Q: The target is a putative bacterial acetyltransferase of the GNAT family.

Target sequence: MPDFTFTHRPLETSDLPALCSFPRTAEELFFMFPKANWPVTPGQLGEAAAQRREPTVFLCDETIAGYANILAWEHGNFCEAGNVVVAPAMRRRGLASHMMQTMEVKARDNYAARRLKVSCFSMNVGGLLLYSRLGFLPTGIAPRNGPNGAPHALIHLEKNIPGVS

Starting minibinder, the first parent: MSDAASALVDDPTDEDFRTLARLFRRLDRFFDISRFGPLSRLHRAVTSDWPSRERRAALREALGDDGADAAGDD

Co-folded model of the target and the binder:
Amino acid sequence: MPDFTFTHRPLETSDLPALCSFPRTAEELFFMFPKANWPVTPGQLGEAAAQRREPTVFLCDETIAGYANILAWEHGNFCEAGNVVVAPAMRRRGLASHMMQTMEVKARDNYAARRLKVSCFSMNVGGLLLYSRLGFLPTGIAPRNGPNGAPHALIHLEKNIPGVS
Amino acid sequence: MSDAASALVDDPTDEDFRTLARLFRRLDRFFDISRFGPLSRLHRAVTSDWPSRERRAALREALGDDGADAAGDD
């Protein structure tokens, strides 16, 4: 039984400072927003949100605790979630699962999407665990330079959206 | 996505290792991951028959550990 209630709403400009505090290191920022410059600013997050779809904040008992958006979409086919980030204190409490389920519903209802896509750096083991537990399967891999220029991999994963075939 | 924490700060369970092993075996089935240095080390760490202590140590090492933290883009 959860100790709290999860809710969500559209991103508001006043949320941006709190979201900027969620990545605690340059590496954590790189995993959720690799094009950003450390430290991330409200301007950087706001600009990304303006170019994306469904920028959504997630709350635990009225406190902002998570964020995600849709960075790529094709009506009738897919959506790709991005900027997926959870406040450190909310890990292993089901928030990230709730977030991804919410983005799946948005993809289905607003885009008629048949698949939800994510991309996850190989060093982000927490993300790999999350997506694997949620039923995402790997569909591709690309070489990427890591935060210090070292060779890394970006793993592409997808999940079929129920009710659409 | 748990991008606010790395596996280094979490104590991975045996189930976590099984989950990662399934992921990497599927990747390896369809892609040649041996040519990606960090992926090769991760694959070895999560799919090996090593005792739990050695697997955890190998996972921490594969995650790259300390160097970028010292640069601290603070």

A: All structures and binding effects here are model predictions, not experimental findings.

Q: The binder mutant Met1→Asp/Ala4→Arg/Asp73→Tyr and the parent are predicted to bind about equally. True or false?

A: True, so the parent stays. The binder repositions, and its residue 1 loses contact with target Tyr131. Arg4 meets target Gly126 but sits near the like charges of target Arg92 and Arg133. Position 73 makes no lasting contact either way.

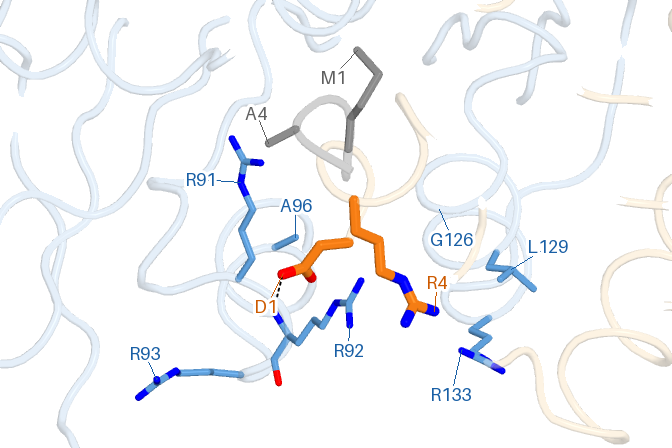
Met1→Asp/Ala4→Arg near target Arg92, Gly126 and Arg133, with the parent overlaid on the new pose; old side chains are gray, new ones orange and target residues blue. Throughout, dashed lines are the polar contacts of just the one model drawn; the text follows the consensus of the predictions, so the two can differ.

Q: How would you describe the impact of Leu20→Ser/Phe24→Val/Phe31→Tyr on binding?

A: Strongly negative, the model predicts, with no reliable placement of the binder. In the parent, helix 2 residues Leu20 and Phe24 cover target Val125, Leu128 and Leu129, while loop residue Phe31 lies along target Thr139 to Ile141. Smaller side chains probably leave the hydrophobic patch underfilled, though the added hydroxyl at 31 could also matter.

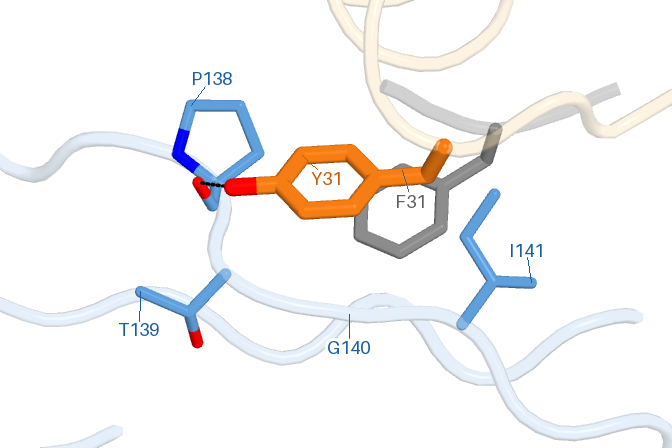
Phe31→Tyr beside target Pro138, Thr139, Gly140 and Ile141.

Q: In short, what is the expected effect of Asp3→Glu/Asp16→Tyr/Leu39→Phe?

A: It is expected to diminish binding greatly, and no dependable complex emerges. The parent's Asp3 touches target Phe31 and Met32, and its Asp16 forms a salt bridge with target Arg133, which tyrosine cannot replace. Leu39, in helix 3, fits against target Ser122, Ile141 and Ala153, where a ring may be too bulky.

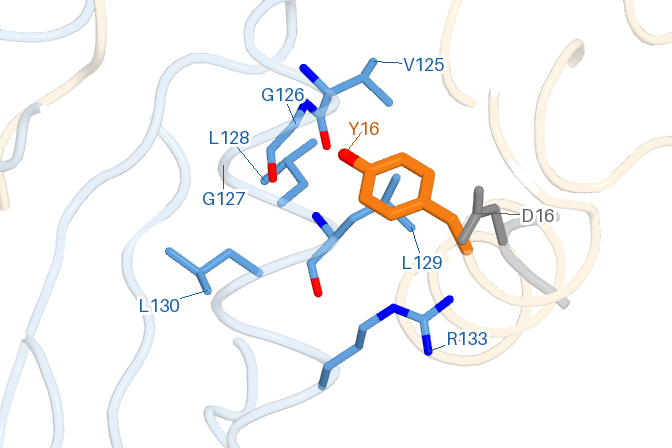
Asp16→Tyr near target Leu129 and Arg133, with the mutant overlaid on the parent's pose.

Q: Pro38→Thr/Leu59→Met/Leu63→His leaves predicted binding about the same. True or false?

A: False; it is far worse, with no trustworthy docking. The parent's Pro38 rests against target Pro151 and His152. In helix 4, Leu59 grazes target Val125, and Leu63 covers target Met123 and Val125. Polar histidine may suit that greasy surface poorly, but its share is not isolated.

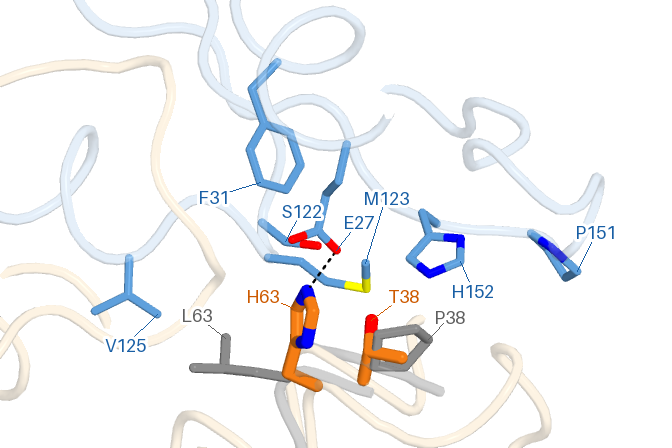
Leu63→His and Pro38→Thr with target Met123, Val125, Pro151 and His152.

Q: What impact does Thr19→Val/Pro38→Leu/Leu39→Ala have?

A: A large negative one, most likely, as the model cannot settle on a binding mode. The parent's Thr19 contacts target Leu129, and valine is similar in size. Pro38→Leu reshapes the start of helix 3, while Leu39→Ala removes most of the side chain that reaches target Ile141 and Ala153, plausibly leaving a gap.

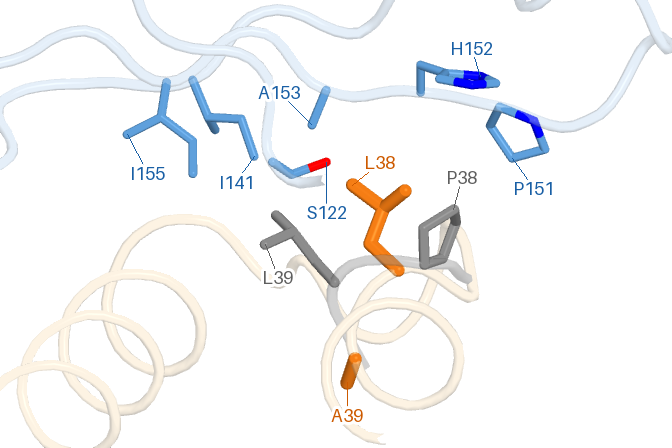
Pro38→Leu/Leu39→Ala near target Ser122, Ile141, Pro151, His152 and Ala153.

Q: What should I expect from Asp10→Ser/Leu59→His?

A: Much weaker predicted binding, with no convincing pose. The contacts explain little, since the parent's Asp10 has no stable partner on the target and Leu59 only brushes target Val125. Leu59 might instead support the binder's own fold.

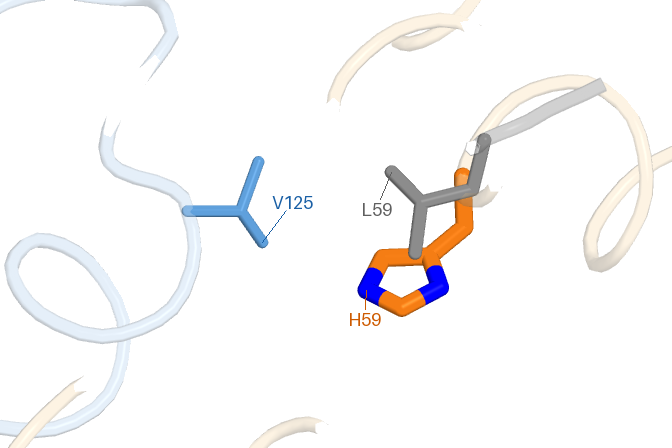
Leu59→His near target Val125.

Q: Leu20→Met/Phe31→Arg/Leu39→Ile is predicted to match the parent. True or false?

A: False; it is worse and docks differently. Met20 keeps target Leu129 but trades Val125 for Leu128. Arg31 loses the ring's hold on target Thr139 to Ile141, and Ile39 retains only target Ser122. Weaker coverage of the target's strands is a plausible cause.

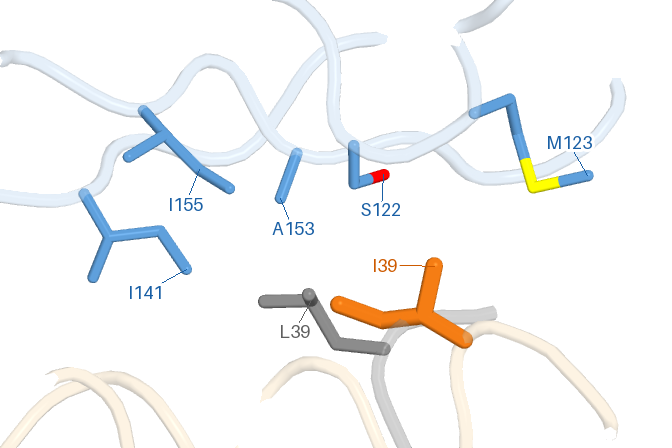
Leu39→Ile near target Ser122, Ile141 and Ala153.

Q: How would you describe the impact of Thr19→Val/Ser52→Val?

A: Positive, according to the prediction, and this mutant becomes the parent. Val19 keeps target Leu129 and adds target Arg133, while the binder moves a little and its Leu39 leaves target Ser122. A methyl replacing a hydroxyl may suit the leucine and the arginine's hydrocarbon stem. Position 52 stays off the target but could help indirectly. The earlier setback involving Val19 therefore probably came from its companion mutations.

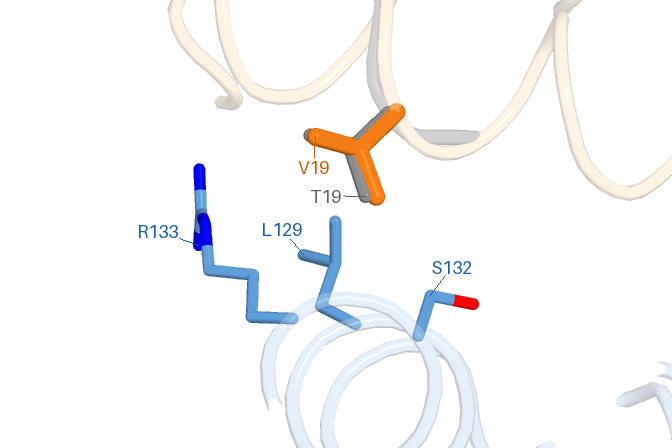
Thr19→Val beside target Leu129, Ser132 and Arg133.

Q: What is the expected effect of Ala5→Ile/Leu23→Glu/Leu63→Tyr?

A: A steep drop in predicted binding, with no credible placement. The parent's Ala5 has a backbone hydrogen bond with target Asn124, and its Leu23 sits between target Leu128 and Pro138, where burying a charge is probably costly. Tyrosine may also fit poorly where Leu63 meets target Met123 and Val125.

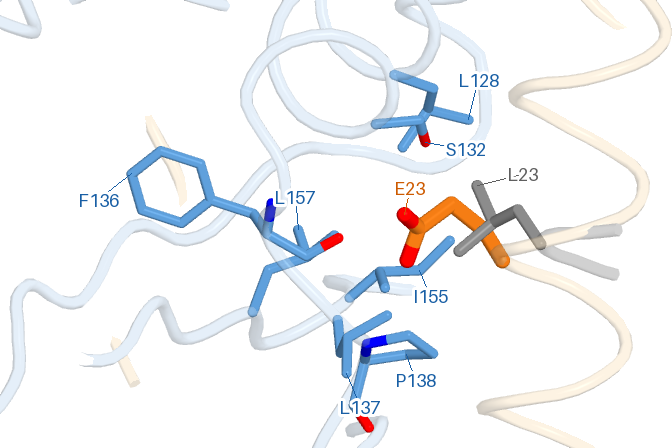
Leu23→Glu near target Leu128 and Pro138, with the mutant overlaid on the parent's pose.

Q: Glu15→Ala/Phe24→Val/Leu27→Lys and the parent bind about equally in the model. True or false?

A: False; the mutant is far worse and its pose is uncertain. The parent's Glu15 only skims target Arg133, but Phe24 contacts target Leu128, and Leu27 contacts target Pro138 and Ile155. Shrinking one hydrophobic side chain and charging the other probably undermines helix 2's binding face.

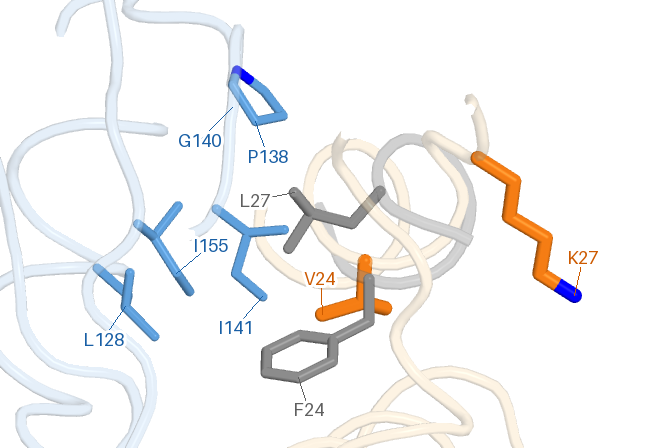
Leu27→Lys/Phe24→Val near target Leu128, Pro138 and Ile155.

Q: What impact does Asp3→Trp/Phe31→His have?

A: Negligible, by prediction, so neither mutation is kept. Trp3, at a position that is free in this parent, gains target Gly126, Gly127 and Leu130, plus a backbone hydrogen bond with target Asn124. His31 retains only target Ile141, while the binder's Leu27 picks up target Gly140 and Ile141. Gains and losses may cancel.

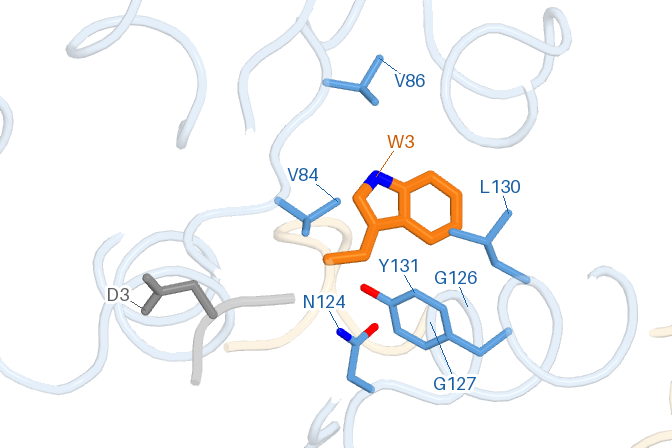
Asp3→Trp near target Asn124, Gly126, Gly127 and Leu130, with the parent overlaid on the new pose.

Q: What is expected of Phe36→Leu/Leu39→Ile?

A: Greatly diminished binding in the model. Loop residue 36 moves from target Pro143 to Pro151 and His152, and residue 39 from target Ala153 to Ser122. As the binder slides, helix 3 gains target Met123 and Val125, but Val19 loses target Leu129 and Arg133, and Leu20 loses target Val125. The original pair may help hold helix 2 in position.

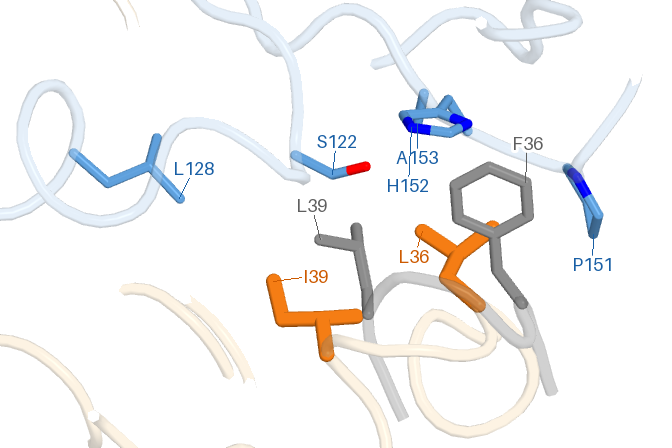
Phe36→Leu/Leu39→Ile near target Ser122, Pro151, His152 and Ala153, with the parent overlaid on the new pose.

Q: Ser2→Val/Ala62→Pro makes little difference to predicted binding. True or false?

A: False; it is far worse. Val2, at a previously free position, grazes target Phe31, Val84 and Asn124, and position 62 still just reaches target Met123. The binder shifts, bringing Ala5 to target Gly126 and Leu59 to target Val125, but Leu63 loses both its partners and Val19 loses target Arg133. Proline, which lacks a backbone NH, may distort helix 4.

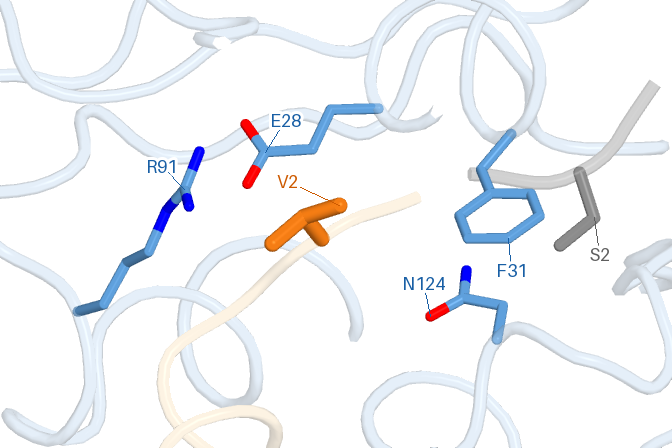
Ser2→Val near target Phe31 and Asn124, with the parent overlaid on the new pose.

Q: How would you describe the impact of Pro12→Leu/Asp73→Arg/Asp74→Arg?

A: Positive, most likely, and the predicted gain makes this the new parent. The contacts hardly explain it. Leu12, in a loop, gains only a light touch on target Val125 and Leu129, and the tail stays unengaged despite its charge reversal. The binder settles a little differently, with Pro38 leaving target Pro151.

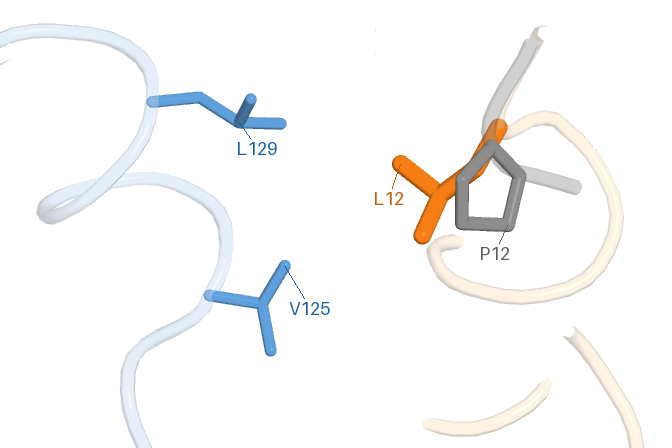
Pro12→Leu near target Val125 and Leu129.

Q: What is the expected effect of Ala5→Gln/Glu15→Asp/Pro38→Leu?

A: It is expected to enhance binding, and all three mutations carry forward. Gln5 hydrogen-bonds to the backbone of target Met123, where this parent's alanine has no steady contact. Asp15 turns a glancing contact with target Arg133 into a salt bridge, and Leu38 leaves the edge of target Pro151 and His152 for Met123. The binder's Val19, Leu20 and Leu27 also gain target Ser132, Leu128 and Ile141, respectively. No single mutation can claim the credit, but Leu38 is evidently compatible with this parent, which retains Leu39.

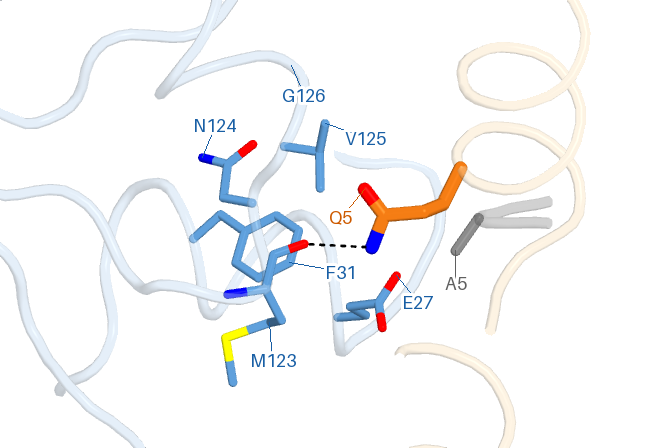
Ala5→Gln near target Met123, Asn124 and Val125.

Q: Asp16→Leu/Leu42→Thr/Arg74→Asn is predicted to bind about as well as the parent. True or false?

A: False; it is far worse. Leu16 still touches target Leu129 and Arg133 but cannot form the salt bridge, and the one from the binder's Asp15 disappears too. Thr42 loses leucine's contact with target Ser122, while position 74 remains free. The lost charge pairing is a likely contributor, consistent with the earlier Tyr16 mutant.

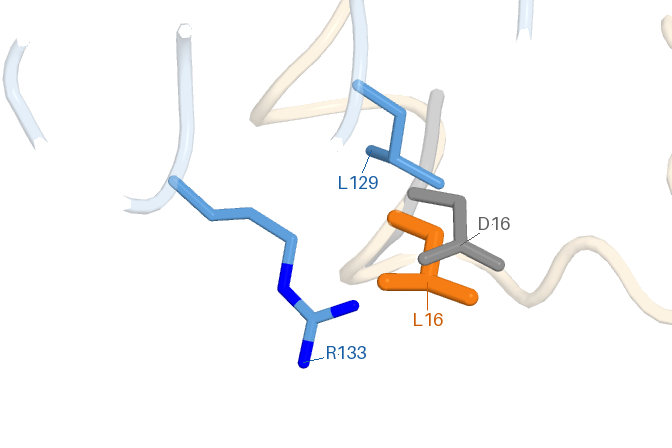
Asp16→Leu beside target Leu129 and Arg133.

Q: What impact does Leu8→Trp/Leu20→Met/Arg26→Phe have?

A: Negative, the model suggests. In helix 1, Trp8 keeps target Val125 and adds Arg92 and Gly126, and the binder's Leu42 also reaches target Val125. However, Met20 keeps only target Leu129, losing Val125 and Leu128, and Phe26 holds target Pro138 but loses Leu137. Both Met20 mutants lose ground, hinting that leucine's branched shape fits better.

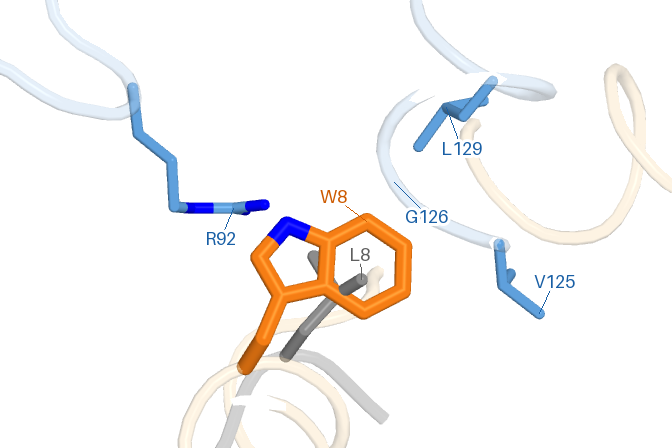
Leu8→Trp near target Arg92, Val125 and Gly126.

Q: What is the expected effect of Asp11→Glu/Arg26→Val/Phe36→Tyr?

A: Essentially no predicted change, so the parent stays. Position 11 still only skims target Arg92, and Tyr36 preserves phenylalanine's contacts with target Ile141, Pro143 and Ala153. The binder's Leu38 takes over target Ser122 from Leu42. Val26 keeps target Pro138 and loses Leu137, suggesting that this loss alone does not explain the Phe26 mutant's decline.

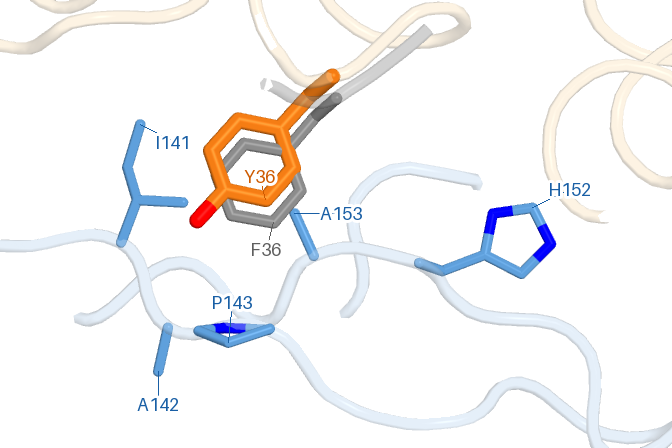
Phe36→Tyr beside target Ile141, Pro143 and Ala153.

Q: Which design comes out best overall?

A: The one carrying Ala5→Gln/Pro12→Leu/Glu15→Asp/Thr19→Val/Pro38→Leu/Ser52→Val/Asp73→Arg/Asp74→Arg. It is predicted to bind far better than the starting design, with a confidently modelled interface.

Its sequence: MSDAQSALVDDLTDDDFRVLARLFRRLDRFFDISRFGLLSRLHRAVTSDWPVRERRAALREALGDDGADAAGRR

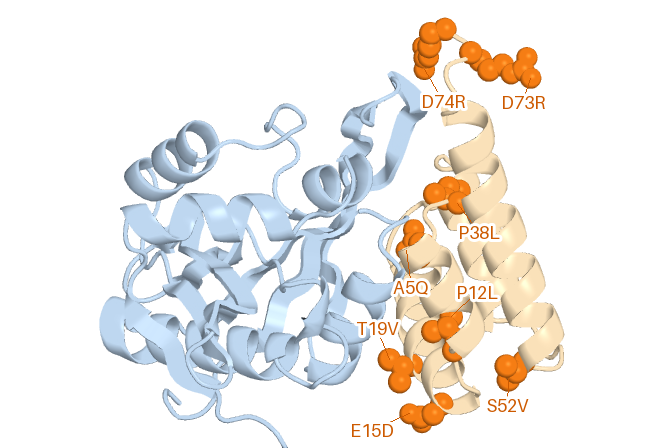
The final complex, with the target pale blue, the binder pale orange and the side chains that differ from the start shown as orange spheres.

Q: What does this target want from a binder?

A: The predictions favor a hydrophobic face on binder helix 2. Val19, Leu20, Leu23, Phe24 and Leu27 cover the target's helical Val125, Leu128 and Leu129 and its strand residues Pro138, Ile141 and Ile155. Beside that face, they favor aspartates at binder positions 15 and 16 to pair with target Arg133.

Along the target's strands, they favor rings at binder positions 31 and 36, with His31 and Tyr36 apparently tolerated, and leucine at 39, where every replacement belongs to a poorer mutant. Around target Ser122, Met123 and Val125, the favored design uses leucines at 8, 38, 42 and 63, plus a hydrogen bond from Gln5.

They argue against charging or shrinking the hydrophobic face, removing Asp16, replacing Leu59 or Leu63, and putting proline inside helix 4. Extra bulk in helix 1 adds contacts without a net predicted gain in the combinations tried. Because the mutations come in groups, each preference for a single position remains an inference.